The target is an NlpC/P60 domain-containing protein from Bacteroides.

Target sequence: MQDTGIITFSVCNVHQAEDSSSEMLTQGLLGMKAIILERRKWIKIKLENDENEGWVHPRAIASLASDEQWTNSSKIIITAHYGFSYTQPDIYSQCVSDLVSGNRLRLLKETDAFYKVEYPDKRQAYVPIAISQKEDEWKKQNQLDAPHILATAHSLMGIPYIWGGTSAKGMDCSGFVRLCFLLNGGLIPRDSYQQAQLGKRLEVKEDLSNLRPGDLLFFGIHVPENPISGVRHIGIHIANGQYIHSQGYIHINSLRKNDQDYDEENTKRFLFAQRYFV

Starting binder sequence: MTEKQREILEKAKKYLEEKGFKGMAKTVKEILEEENGSERMKATEDVLVFSDPEGYLFPVPMENLQ

The predicted pose of the binder on its target:
């Protein structure tokens, strides 16, 4: 029988060792399932659909009696970048916890301006309707395509780069792309070299004329015999050689020498593109 | 589920396993085993999209399914 849990923190750091100063490999979001691999002072987990294995704070994960119970419960999802849950249906009451976009909570009751919710660890709270949505409605509205991915990408402008980050509070290059998919109902692999293995490989023309909005652009070291092994960075093509990416912070650069936002170093390191959308 | 849908999913599972995407491959296997599995996938000429029990969508371009 597989030992499983649900992330209870808004953002849960997954570390290489049982030490908060060790490398952060990835992050889980409130409501995500994880396989529990080992229990010590910290808990070693693997998030579903993330190949990283690492250690989390013991309070960050709640054990499930049954996966079906969580999977089948009605939920809300947080749609604003940032917010809070409260002890009462009043934004002036005490906060229970912070929330970020993509967090999910079990829906107990809808009031006029708040959802009453339950955490995986059974804490109860109130979440403003204005920052959230019923998950069933959100799923029906999701459109996983280039325009919606790019709209999400632009909404994250300026947020700092964080190594291992996968939330609106900070992202690395591949975590940024993964979050853009996640917030539109999609889920892609966690790391850029894995993201480079899906989609249609493009032989990008020198004039860039065959790039389309939403194409994923990969950068790094040229390794002709194994191009994937050279991948070090990723961005999302917008138009005309411009791309949005997390490098230092989320911003726009260009592959075109005469553009104001041209980035010579990244352009020298440009490897190939992958098309997920047609 | 149609025979065409099942064939596409079987190819997707094999491809994802070969590439080491174990979580995605497990999700495809679950869909193949379910009575209502066709409700968790959509295949167009260009892309296969399937979902996990949480409702997350996984896009795999059809060109990867050879």

All the structures and changes in binding described here are computational estimates, not measurements.

The first round makes the replacement P59I in the binder's third strand, which is predicted to stabilize the complex greatly. The starting binder cannot be placed reliably on the target, whereas this variant rests Ile59 against the target's Phe277. Isoleucine suits a strand better than proline and offers more hydrophobic surface, and either property could help. This variant becomes the template, the best design so far and the basis for further replacements.

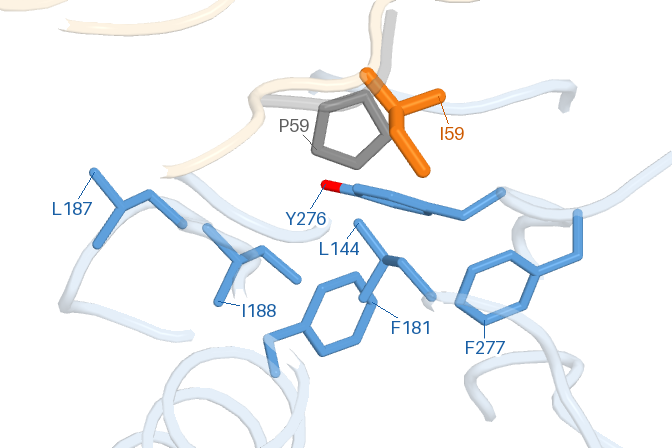
P59I near target residues Leu144, Tyr276 and Phe277, with the old side chain in gray, the new one in orange and the target's residues in blue. The close-ups each come from a single predicted structure, whose polar contacts are dashed; a bond that most other predictions lack is treated as absent in the text.

At the same position, I59V is expected to make the binder hold the target far less well. Valine, one carbon shorter, loses the contact with the target's Phe277 and only grazes its Leu144, Leu198 and Tyr276. Suiting a strand is apparently not enough without the reach, and Ile59 stays.

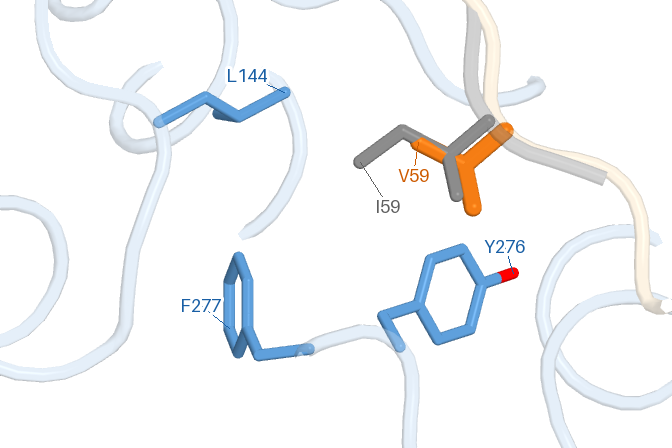
I59V beside the target's Leu144, Tyr276 and Phe277.

Introducing Y56V, also in the third strand, sharply lowers predicted affinity. Tyr56 lies against the target's Trp138, Leu182, Gly185 and Leu187, but with valine no dependable binding arrangement emerges. A small branched side chain probably cannot cover this broad, mostly nonpolar patch, so the template keeps its tyrosine.

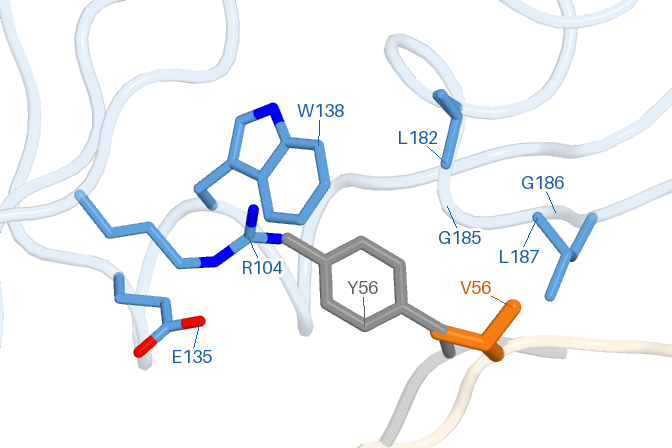
Y56V with target residues Trp138, Leu182, Gly185 and Leu187.

F21Y, in a binder loop, strongly destabilizes the modelled complex. Phe21 nestles among the target's Pro189, Gln194, Gln197 and Leu198, and adding just a hydroxyl leaves the binder's placement uncertain. The site may lack the room or the hydrogen-bond partner that this group needs. Phe21 is retained.

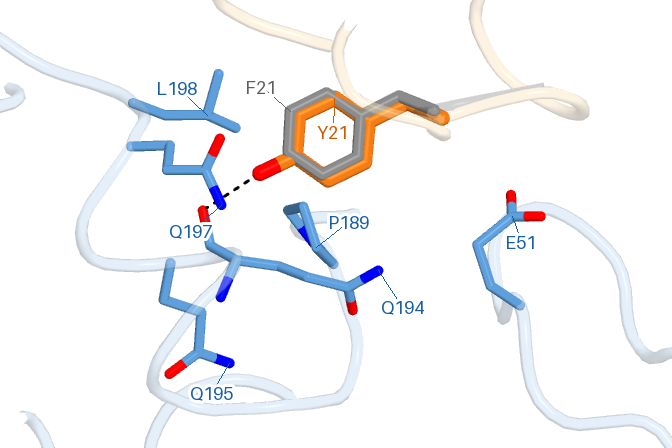
F21Y among the target's Pro189, Gln194, Gln197 and Leu198.

Back in the third strand, Y56E is predicted to make binding much worse. Where tyrosine covers the target patch around Trp138 and Leu182, glutamate yields no convincing complex. Like valine it lacks the ring, and burying its charge would likely add a further cost. The template is unchanged.

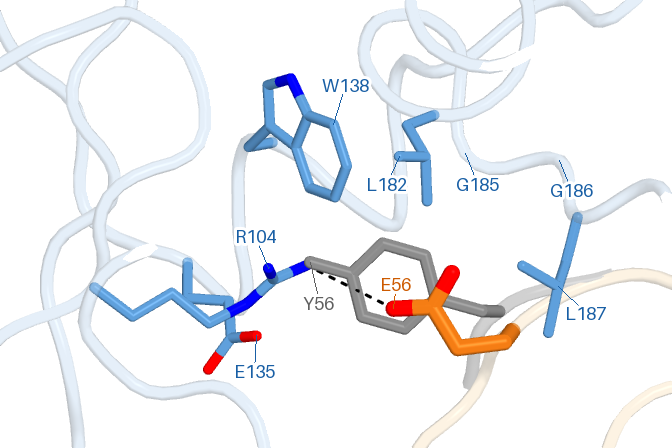
Y56E near target residues Arg104, Glu135, Trp138 and Leu182.

Putting K26N into the binder's second helix greatly decreases computed affinity. Lys26 hydrogen-bonds to the target's Gln2, while asparagine, perhaps too short, finds no lasting partner. Elsewhere, binder Tyr56 gains packing and a hydrogen bond with target Arg104, but binder Asp52 comes close to the like charge of target Glu48. The lost bond and this repulsion may outweigh the gains, and Lys26 remains.

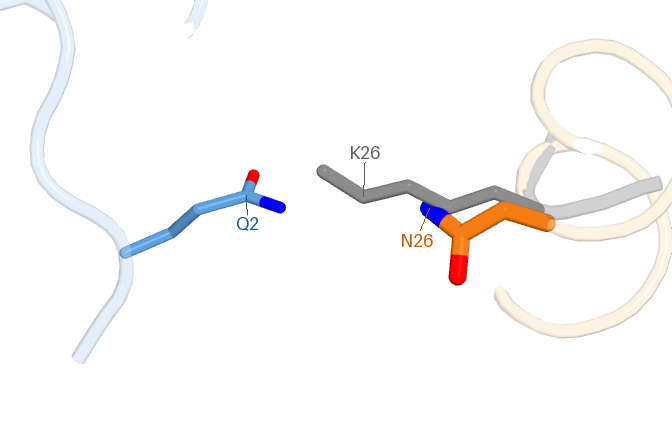
K26N shown with the target's Gln2.

D52E, in the binder's second strand, is predicted to destabilize the complex severely. Asp52 only brushes the target's Asn49 and Leu187, yet lengthening it by one carbon leaves the binder without a well-defined position. Such light contacts do not explain so large an effect. The template keeps Asp52.

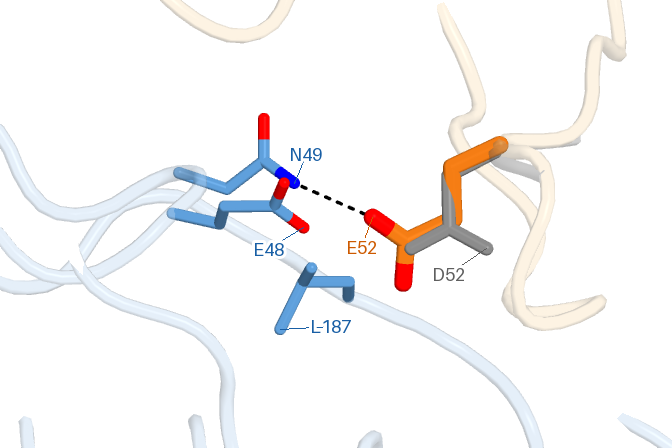
D52E beside target residues Glu48, Asn49 and Leu187.

With G23D in the second helix, the binder is expected to bind better. Gly23 offers a backbone hydrogen bond to the target's Glu51. Aspartate instead forms a salt bridge with target Lys46, and both touches target Asn49 and hydrogen-bonds to its backbone, plausibly anchoring the helix on this polar surface.

Other contacts shift too: binder Glu54 gains a salt bridge to target Lys33, binder Lys22 loses its backbone bond to Glu51, and binder Asp52 presses against the similarly charged target Glu48. G23D joins the template.

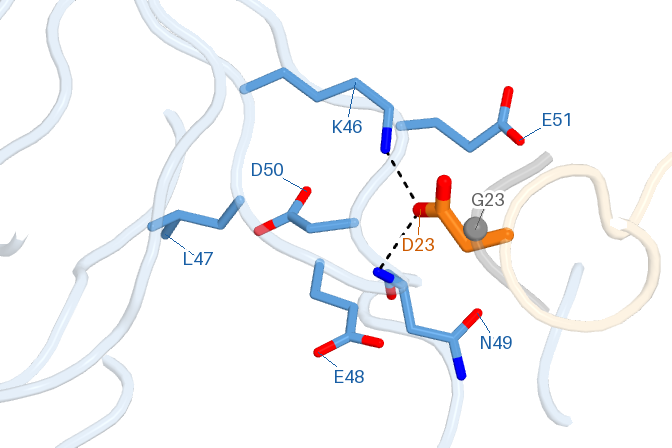
G23D with the target's Lys46, Asn49 and Glu51.

Introducing F58Y into the third strand lowers predicted affinity. Both rings lie against the target's Asn49 and Leu187, but tyrosine exchanges packing on target Glu48 for a hydrogen bond to it. That bond may not repay the cost of stripping water from the polar groups, and Phe58 stays.

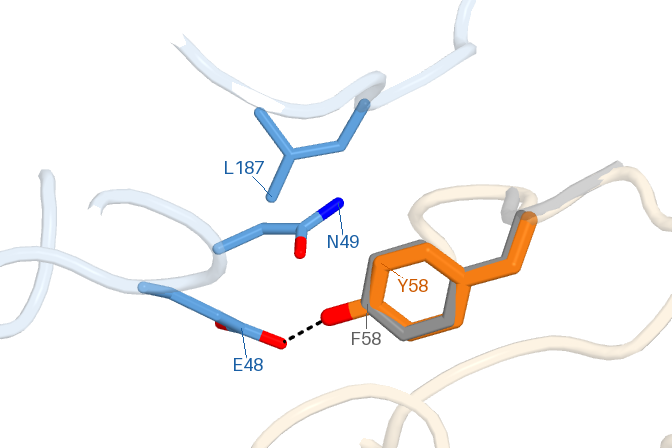
F58Y next to target residues Glu48, Asn49 and Leu187.

In the second helix, M24L destabilizes the modelled complex. Met24 spans the target's Asn49 and Leu198, whereas leucine reaches only Asn49. Binder Asp52 also stops packing against target Glu48. Methionine's longer, flexible chain seems the better fit for this gap, and it is kept.

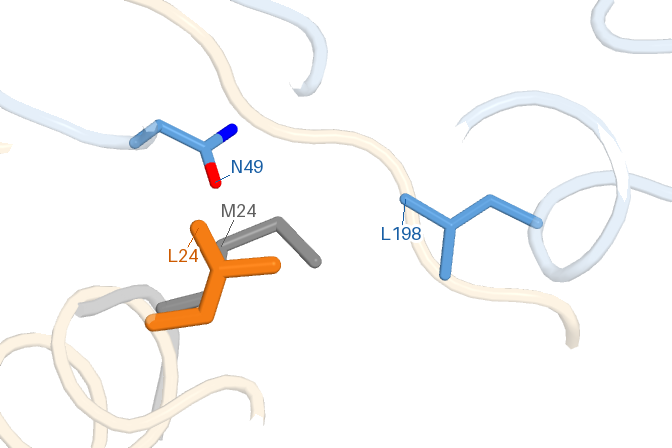
M24L with the target's Asn49 and Leu198.

The loop replacement F21S is predicted to make the binder bind worse. Serine gives up the ring's packing around target Pro189 and barely reaches target Leu198, while binder Phe58 loses contact with target Glu48. Taken with F21Y, this suggests a site that wants bulk without a polar tip. Phe21 again stays.

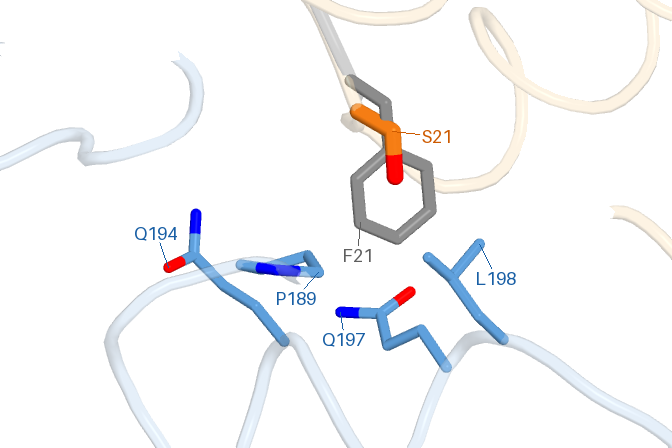
F21S among target residues Pro189, Gln194, Gln197 and Leu198.

Bringing L57R into the third strand greatly increases computed affinity. Arginine preserves leucine's packing on the target's Leu144 and its backbone pairing with Gly185 and Leu187. It adds hydrogen bonds to target Asn142 and the backbone of Asn184 and Gly185. Its long stem apparently does leucine's job while its tip reaches polar partners.

Further along, binder Pro61 now touches target Lys200, and binder Asn64 bonds to the backbone of target Leu198. Binder Asp52 is no longer close to target Glu48, which may ease repulsion, though binder Glu54 loses its packing on target Lys33. This variant becomes the template.

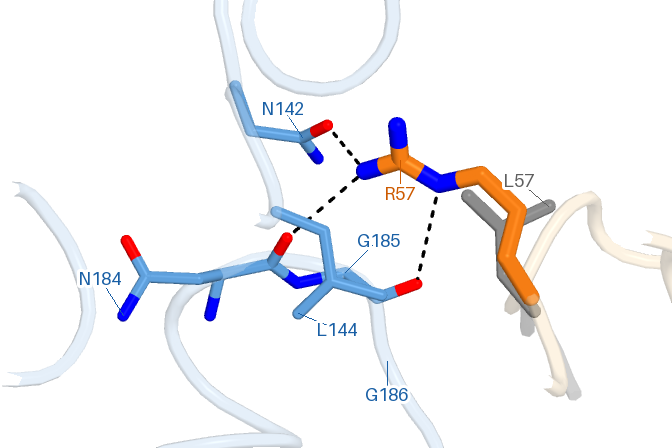
L57R alongside the target's Asn142, Leu144, Asn184 and Gly185.

I59S is predicted to make the complex less stable. In the current template, Ile59 contacts the target's Leu144, Tyr276 and Phe277, but serine manages only a backbone hydrogen bond to Tyr276. Some packing appears elsewhere, including binder Met24 on target Leu187, while contacts such as binder Asp46 on target Val278 disappear. As with valine, lost hydrophobic reach is the likely cause, and Ile59 is retained.

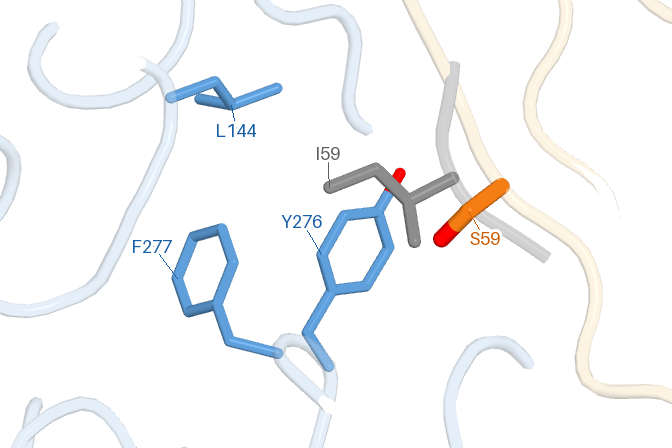
I59S beside target residues Leu144, Tyr276 and Phe277.

P61A, also in the third strand, is expected to improve binding. Alanine keeps proline's packing against the target's Gly199 and Lys200 and adds a backbone-to-backbone hydrogen bond with its Leu198, probably because alanine has the amide hydrogen that proline lacks. Binder Lys22 regains its backbone bond to target Glu51, and binder Glu63 trades a salt bridge with target Lys200 for a bond to the backbone of Arg201. The replacement is carried forward.

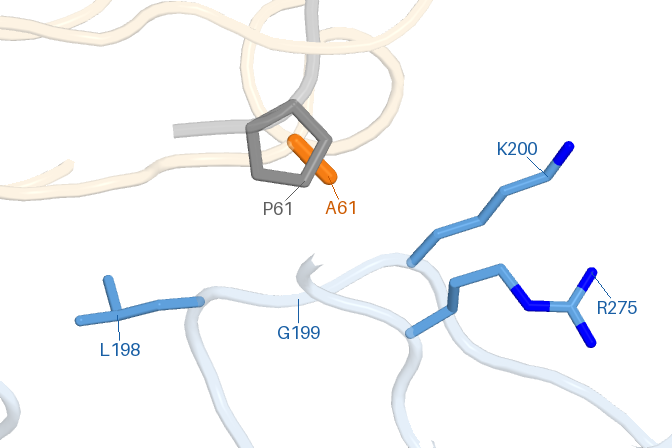
P61A with the target's Leu198, Gly199 and Lys200.

The best design in the series combines P59I, G23D, L57R and P61A. It has a confidently modelled interface and is predicted to bind far better than the start.

Final binder sequence: MTEKQREILEKAKKYLEEKGFKDMAKTVKEILEEENGSERMKATEDVLVFSDPEGYRFIVAMENLQ

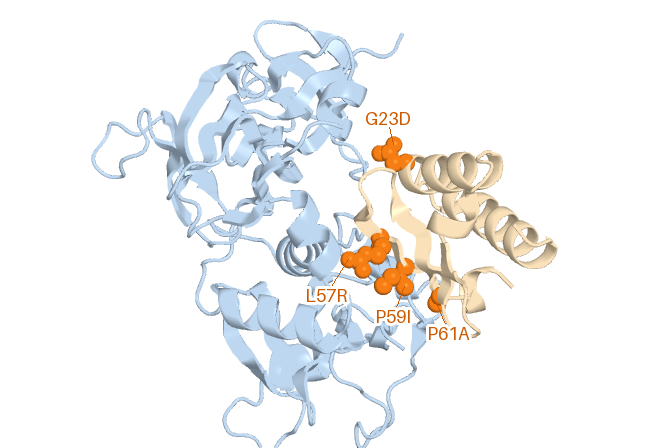
The whole final complex, with the target in pale blue, the binder in pale orange and the side chains that differ from the start as orange spheres.

Against this target, the predictions favor a binder whose third strand pairs with the target's backbone while covering the nonpolar patches nearby. That means tyrosine at binder position 56, arginine at 57 for both packing and hydrogen bonds, phenylalanine at 58, isoleucine at 59 to reach target Phe277, and alanine at 61 to leave the backbone free to bond. Outside the strand, they favor phenylalanine at 21, aspartate at 23 facing target Lys46, and methionine at 24 reaching target Leu198. Binder Lys26 and Asp52 are also preferred over the alternatives tried, although neither is a main contact in the final interface.

The predictions argue against proline at 59 or 61, smaller side chains at 21, 56 or 59, and an added hydroxyl on the rings at 21 or 58. Even replacements that look conservative, such as I59V, F21Y and D52E, can carry a large predicted cost.